# Fitting a minibinder to Mas1A

The site on the Mce-associated protein Mas1A, from an unclassified Dietzia, posed a problem of mixed chemistry. Leucines, aromatic rings and glycines lay among charged and hydrogen-bonding groups, spread over helices, strands and loops. A binder had to cover the greasy parts without leaving polar atoms buried and unpaired.

The target sequence, possibly one domain of the protein: QRQLVEVRSDHREDELRRSAAEDATRLVVQLASYDHADVDANIEAVVAESTPEFADRYREVSEGLRELLANGQGTSTGTVTHAGVQSVDTERAVVLVFLDQEITNVTVPEGRVDASRMVVTLVRGGNRWLLDSAELA

The starting 84-residue minibinder: KLSAKELKKRIEDLLDKAKDPKSAKEAFKEVIQMFREAAKELLDDDDDDDDDDDDDEFSWDSLFRLWSDTMSKMMKLQDKFGKR

Structure prediction before any mutation:
């Protein structure tokens, strides 16, 4: 009886861990992929899977991104090369994500690749993960 | 005419003024306005600078790099003040 309860708890944690890594990866790709022609759709996609607090912050600070992309013809395509769940429980997950971005703009029309690391915090909302913070490391 | 290095310093000084949610909002507005002005300056410059390789000169790419760093800092400050 006790071992059965522990097995069910381990299964739930594995499931939460797997979904957190999958959702963090998708959300980081959305955060890191934008196009000067479609920046509003990119912002809305991020906001749709974020907590209200992150969405409000993201909208406020991304206001400057829209004008920069339009004037500098900026694009970015993100690819997650690795993701590791640092911690997870029924309410919260922290995921470390390794990100490559292929970037173009009027100064670098051929493109360049930036490698970076992000620490992503997800919060459980109903039956899905919501983006609550994303920090470059 | 601002350089990327000087712009970075001014942004850091503005963000240091953020001590609470209200001052943070004001600082963020000023930072975003500085990026608008820097972008306008790049649009008005018809010539690529022939420069001289001065580190202080900025380009669209350097402005985008600075924006990425700045956006990360602003989001971190908002998170700090929103966790009350």
């Amino acid at each position: 009886q006790r071992q059965l309860v522990e097995v069910r708890s381990d299964h739930r944690e594995d499931e939460l861990r797997r979904s957190a890594a999958e959702d963090a990866t998708r959300l980081v790709v959305q955060l890191a992929s934008y196009d000067h022609a479609d920046v509003d759709a990119n912002i809305e996609a991020v906001v749709a899977e974020s907590t209200p607090e992150f969405a409000d912050r993201y909208r406020e600070v991304s206001e400057g991104l829209r004008e920069l992309l339009a004037n500098g013809q900026g694009t970015s395509t993100g690819t997650v090369t690795h993701a590791g769940v640092q911690s997870v429980d029924t309410e919260r997950a922290v995921v470390l994500v390794f990100l490559d971005q292929e970037i173009t703009n009027v100064t670098v029309p051929e493109g360049r690749v930036d490698a970076s690391r992000m620490v992503v915090t997800l919060v459980r909302g109903g039956n899905r993960w919501l983006l609550d913070s994303a920090e470059l490391a | 005419k601002l350089s990327a290095k000087e712009l970075k310093k001014r942004i850091e000084d503005l963000l240091d003024k953020a001590k609470d949610p209200k001052s943070a909002k004001e600082a963020f507005k000023e930072v975003i306005q500085m990026f608008r002005e820097a972008a306008k300056e790049l649009l008005d410059d018809d010539d690529d600078d022939d420069d001289d390789d001065d580190d202080d000169e900025f380009s669209w790419d350097s402005l985008f790099r600075l924006w990425s760093d700045t956006m990360s800092k602003m989001m971190k400050l908002q998170d700090k003040f929103g966790k009350r």

All structures and changes in binding were predicted, and none was measured. Each round edited the best design so far, called the template, and was compared with it. Edits always refer to binder residues.

## Contacts along the target's helices and nearby loops

Round 1 made F35A and R36K in the binder's second helix. F35 had rested on target L68, and R36 had formed salt bridges with target E63 and E67. Per the model, binding moved downward. The variant could not be placed reliably, so lost packing and a shorter cation were only possible explanations.

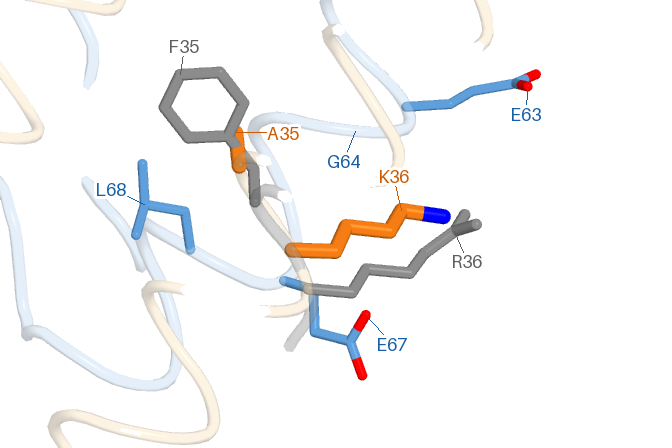
R36K and F35A near target E63, G64, E67 and L68, with old side chains gray, new ones orange and target residues blue. Here and below, any dashes link polar atoms that lie close in one sampled model; some don't hold up in repeat predictions, and the text doesn't count them.

Round 2 combined D61K, F64Y and S68G in the third helix. D61 had hydrogen-bonded to target N105 and T107 and paired with R112. F64 had lain against target L68, L69, G72, G74 and N105, while S68 had grazed L136. The result was a predicted decline in binding, with no dependable pose. Reversing a charge beside target R112 was one plausible cause.

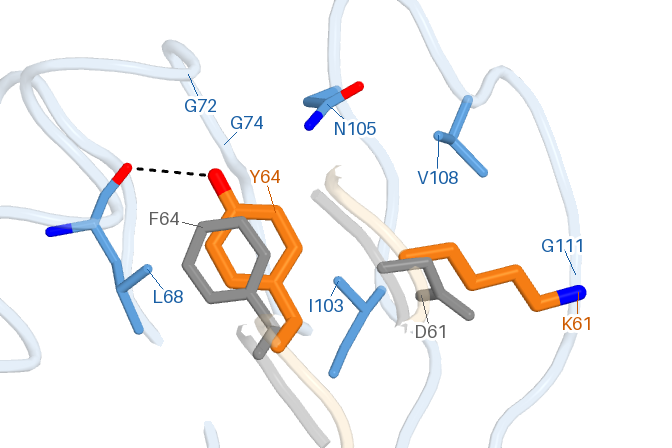
F64Y and D61K with target L68, G72, G74, I103, N105 and V108.

Round 3 made F64L alone, replacing the ring that had reached from target L68 to N105. Predicted affinity fell. The binding geometry became uncertain, but hydrophobicity alone evidently did not satisfy this position.

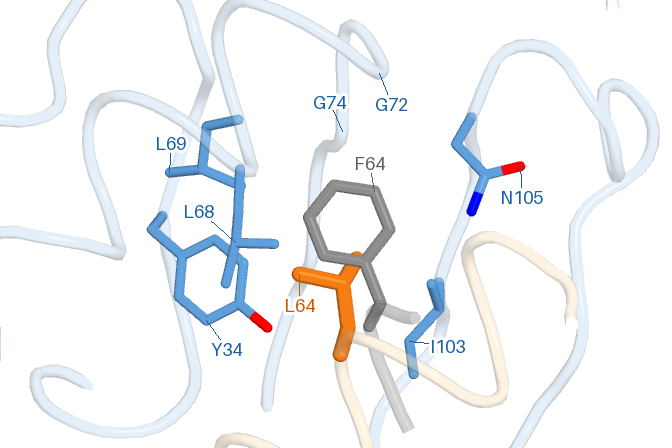
F64L among target Y34, L68, L69, G72, G74, I103 and N105.

Round 4 made M71F, where methionine had touched target Y58, V61 and S62. Per the model, this probably did not alter affinity. The ring still met Y58 and V61, suggesting that either hydrophobe could serve, and the template stayed unchanged.

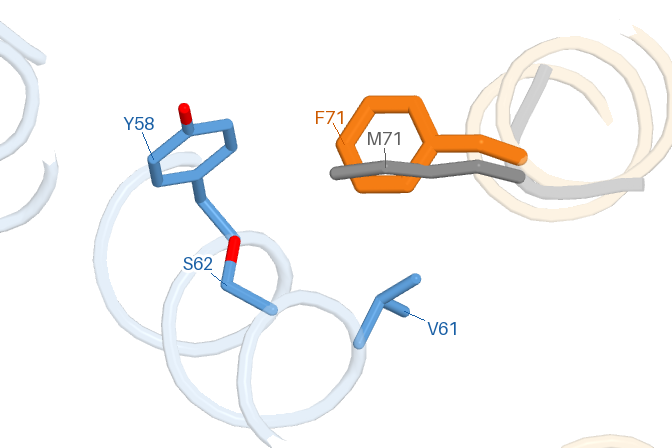
M71F beside target Y58, V61 and S62.

Round 5 brought I32V, F64W and K76Y. I32 had brushed the target helix around V61, F64 had covered L69 and its neighbors, and K76 had leaned on target E135. The modelled complex was weaker and had no trustworthy arrangement. Tryptophan may have crowded the site, though its effect was not isolated.

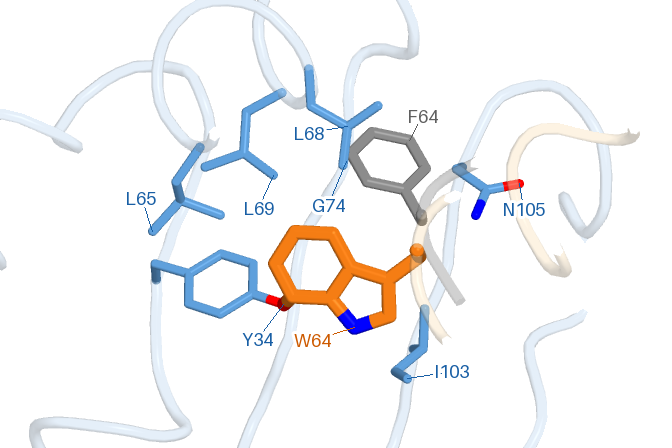
F64W with target Y34, L65, L68, L69, G74, I103 and N105.

Round 6 joined I32V, F35I and S72E. I32 and S72 had only skimmed the target, near V61 and L136 respectively, whereas F35 had packed against target L68. Computed binding moved downward, again without a settled pose. An acid near target E135 may have been repelled.

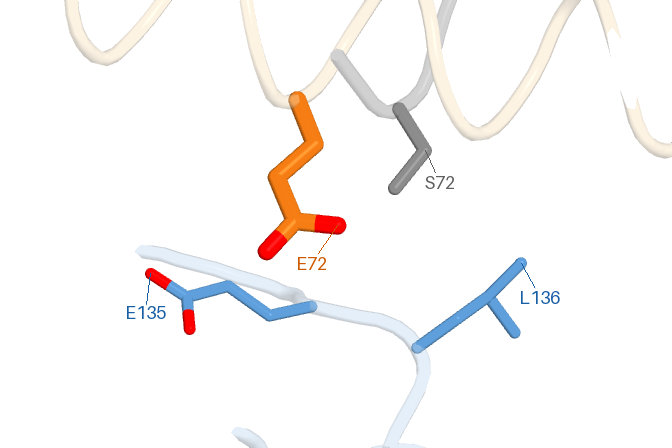
S72E near target E135 and L136.

Round 7 made K25I, R36Y and M71Q. K25 had grazed target E60, R36 had paired with E63 and E67, and M71 had sat on Y58, V61 and S62. These edits brought a predicted decline in binding. No pose was convincing, but losing salt bridges or putting an amide on a greasy patch could each have been costly.

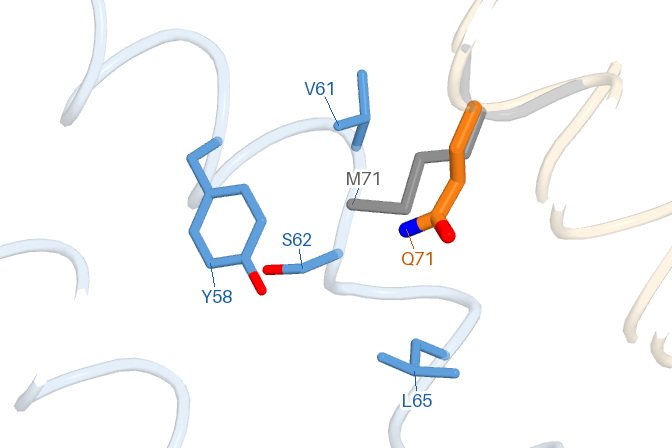
M71Q, laid onto the earlier design's pose, with target Y58, V61, S62 and L65.

Round 8 introduced A39I, D52P and D69K. A39 had scarcely reached target L68 and N71, and neither aspartate had held a steady contact. Predicted affinity rose, and the variant became the template. I39 packed against target E67, L68 and N71, while binder F35 left L68. P52 brushed target T107 and V108, and K69 found no lasting partner. The larger side chain at 39 plausibly filled a gap, although removing negative charge may also have helped.

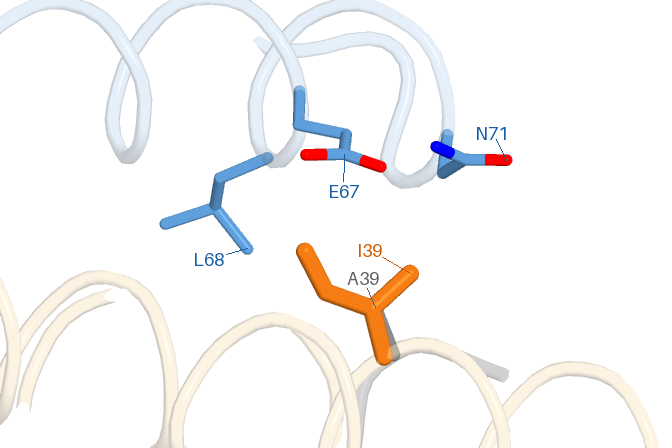
A39I against target E67, L68 and N71.

Round 9 paired L63Y with D79N. L63 had rested on target L68, and D79 had sat near the like charges of target D132 and E135. Per the model, the pair sharply lowered affinity. With no credible pose, the cause remained open, though tyrosine may have been too bulky at 63.

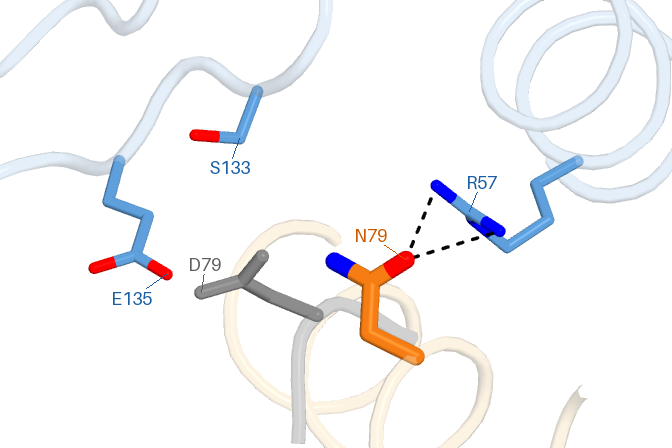
D79N near target R57, S133 and E135.

## Around target N105 and Y58

Round 10 made W60Y. The tryptophan had packed on target L68, N71, G72 and V106, with a backbone hydrogen bond to T107. The predicted complex was weaker. Tyrosine hydrogen-bonded to the backbone of target L68, but the bond to T107 disappeared, and binder D61 lost packing on N105 and T107. The hydroxyl's new partner seemed to come at the expense of the hold on this loop.

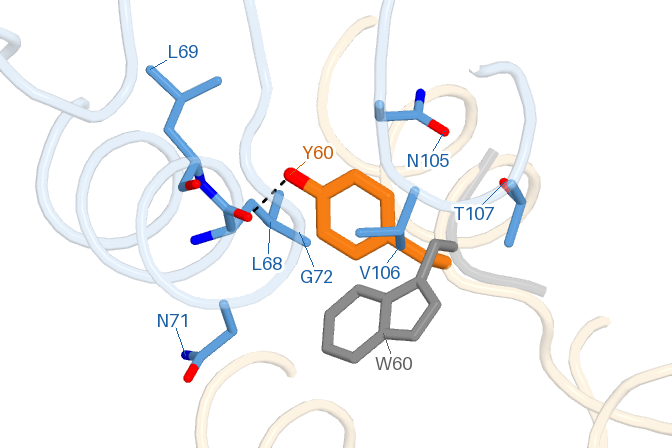
W60Y with target L68, L69, N71, G72, N105, V106 and T107.

Round 11 made F64Q, replacing the ring that had lain among target L68, L69, G74 and N105. Per the model, binding moved upward, and Q64 joined the template. Glutamine kept the packing on L69 and hydrogen-bonded to N105. This partly polar pocket apparently rewarded a slender chain with an amide tip, which leucine, tyrosine and tryptophan had not offered.

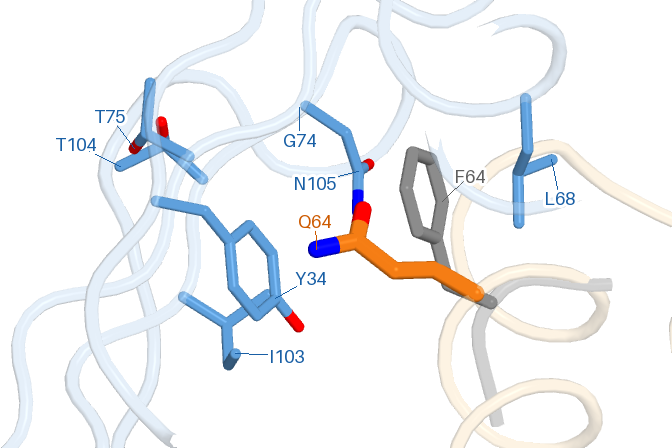
F64Q among target Y34, L68, G74, T75, I103, T104 and N105.

Round 12 made K69R, where lysine had by then been grazing target L136. There was no clear shift in predicted binding. Arginine kept the charge and the same faint contact, and the template retained lysine.

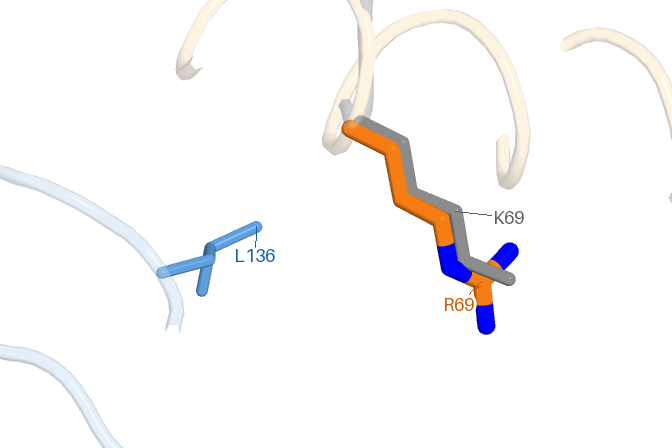
K69R beside target L136.

Round 13 revisited M71F, with methionine now touching target Y58 and V61. Predicted affinity held. Phenylalanine reached both residues, while binder M75 lost contact with Y58, so the ring perhaps only redistributed the packing. M71 stayed.

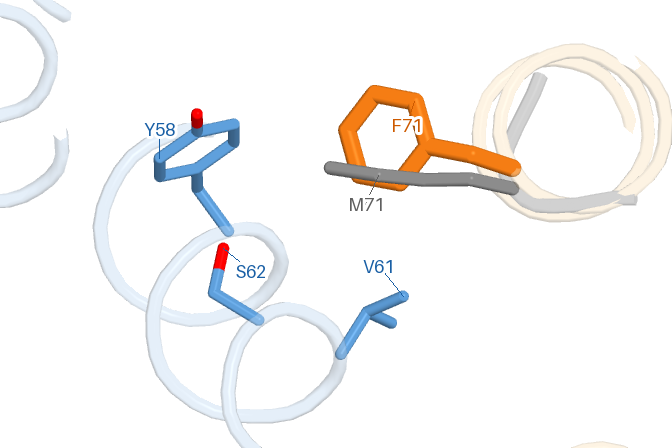
M71F with target Y58, V61 and S62.

## The target's strands and their margins

Round 14 made S59N and S68F. S59 had packed on target T107, and S68 had barely reached target Y34 and L136. Per the model, the pair boosted affinity, and both edits were kept. N59 stayed on T107, while F68 settled against target A32, L99, Q101, M118 and L136. Filling this largely hydrophobic hollow was the likelier source of the gain, though neither edit was tried alone.

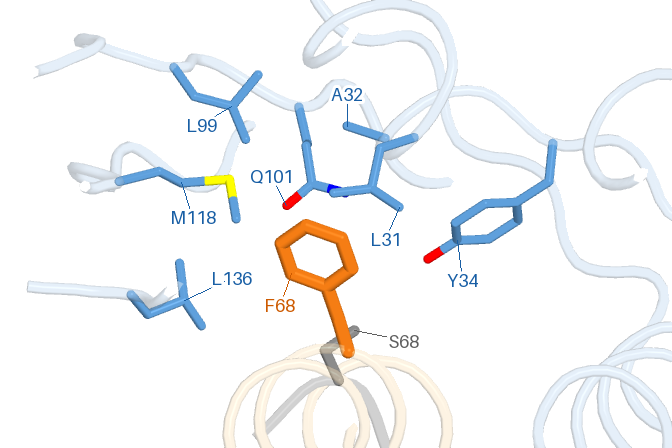
S68F with target L31, A32, Y34, L99, Q101, M118 and L136.

Round 15 combined K29P, N59G and D79P. K29 had lacked a steady partner, N59 had touched target T107, and D79 had rested on target S133 near D132. The modelled complex was weaker. Neither proline held a target contact, G59 only skimmed T107, and binder R36 lost its salt bridge to target E67. Proline lacks the backbone NH that a helix needs, so both helices may have been disturbed.

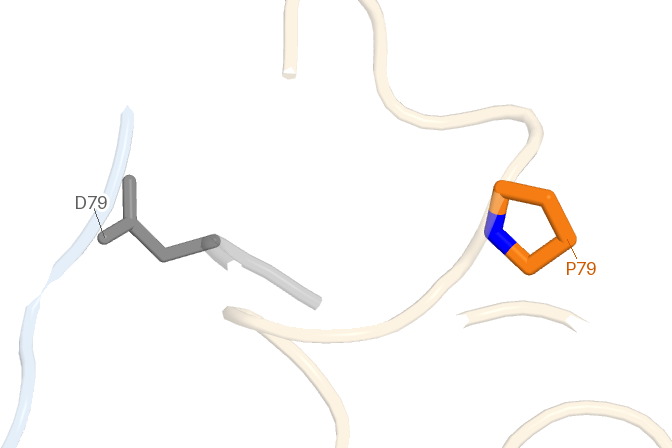
D79P, with the old binder laid onto the new pose and no target residue close enough to draw.

Round 16 made L63Y, Q64L and K76A. L63 had packed on target L68, Q64 had hydrogen-bonded to target N105 and the T75 backbone, and K76 had formed a salt bridge with target E135. Computed binding moved steeply downward. Y63 still touched L68, L64 met I103 and A76 touched E135, but those polar links were gone, as was binder W60's bond to target T107. Their loss probably mattered, though L63Y had now featured in both large drops.

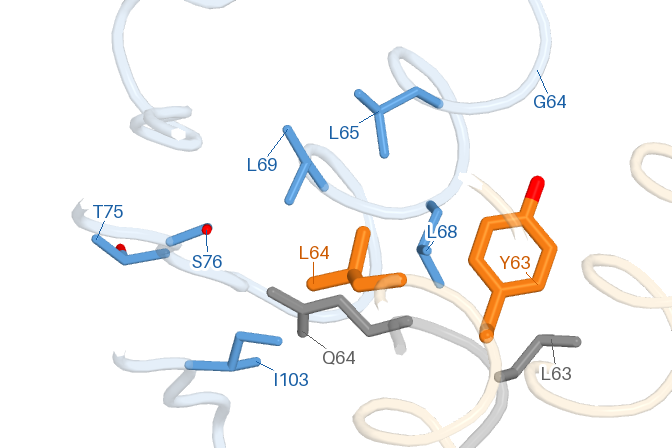
Q64L and L63Y with target G64, L65, L68, L69, T75, S76 and I103.

Round 17 brought F28L, W60F and S72L. F28 had packed on target R57, W60 had covered target L68, N71, G72 and V106, and S72 had hydrogen-bonded to the backbone of target L136. The result was a predicted improvement in binding, and all three entered the template. L28 only brushed target E60 and V61. F60 let go of L68 but, unlike tyrosine, preserved the backbone bond to T107. L72 packed on target M118, A134 and L136, plausibly extending the hydrophobic patch beside binder F68, although the credit could not be divided.

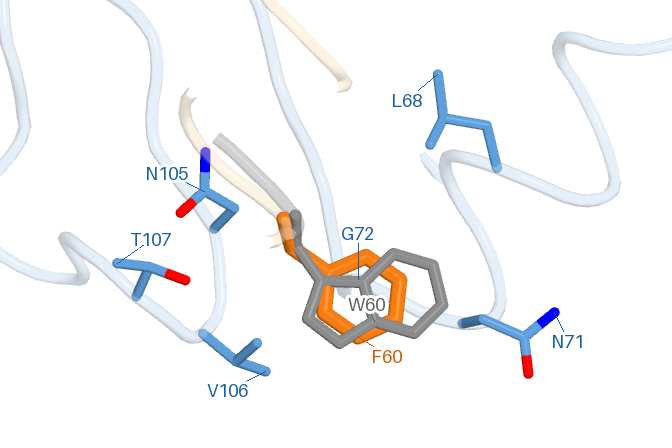
W60F with target L68, N71, G72, N105, V106 and T107.

Round 18 made F60T, F68L and K69N. F60 had covered target N71, G72 and V106, F68 had filled the hollow by target L31, L99 and M118, and K69 had paired with target D114. Predicted affinity fell sharply. T60 hydrogen-bonded to T107 but packed only on G72, the new leucine barely reached the hollow's walls, and N69 lacked the salt bridge. Shrinking both rings probably left too much surface uncovered.

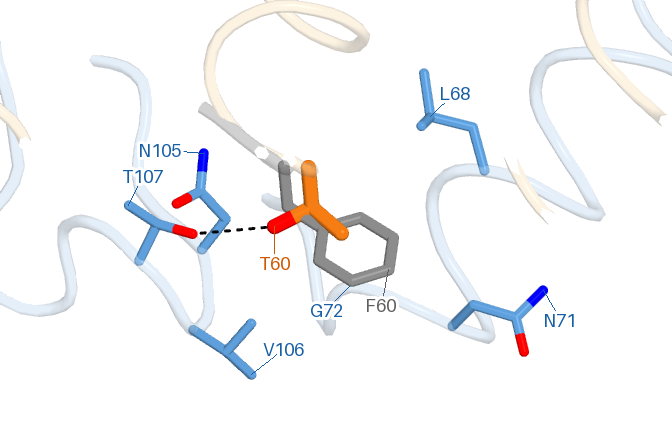
F60T with target L68, N71, G72, N105, V106 and T107.

Round 19 made S62N, at a position with no steady target contact. Per the model, it probably left affinity unaltered. Asparagine merely grazed target R112, consistent with a peripheral position, and was not kept.

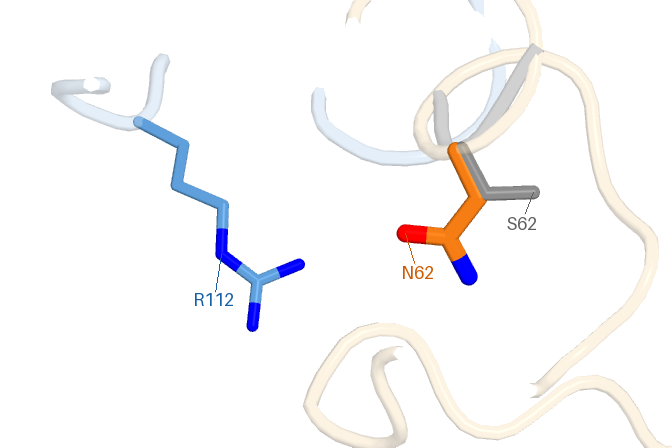
S62N near target R112.

## What the site asked of a binder

The best design overall came from round 17. It carried F28L, A39I, D52P, S59N, W60F, F64Q, S68F, D69K and S72L, and was predicted to bind far better than the start, with a confidently modelled interface.

Its sequence: KLSAKELKKRIEDLLDKAKDPKSAKEALKEVIQMFREAIKELLDDDDDDDDPDDDDEFNFDSLQRLWFKTMLKMMKLQDKFGKR

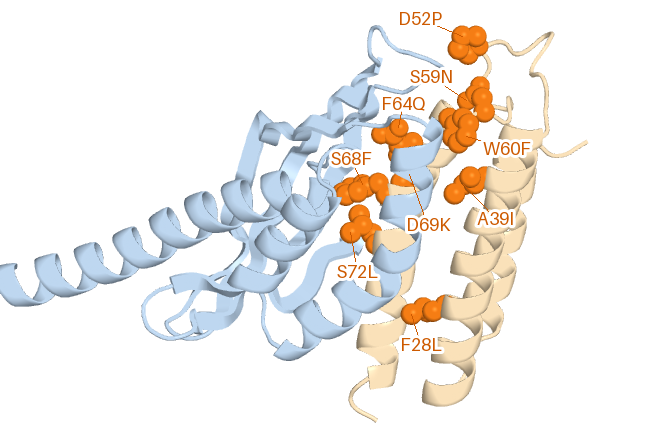
The whole final complex, with the target pale blue, the binder pale orange and side chains that differ from the start as orange spheres.

The predictions favored a hydrophobic face on the binder's third helix, with a large ring at 68 for the hollow by target L99 and M118, and leucine beside it at 72. Binder W67, M71 and M75 covered the target's helices, with phenylalanine tolerated at 71, while L63 and I39 packed on target L68. Position 60 suited a ring without a hydroxyl, its backbone bonded to target T107.

The clearest polar preference was glutamine at 64, reaching target N105 and the T75 backbone. Around the rim, binder R36, D61, K69, K76 and D79 paired with target E67, R112, D114, E135 and R57 respectively, though their individual worth was not established.

Single edits argued against tyrosine at 60 and leucine at 64. Combined edits suggested, less firmly, avoiding tyrosine at 63, smaller side chains at 60 and 68, prolines within the helices, and the removal or reversal of paired charges.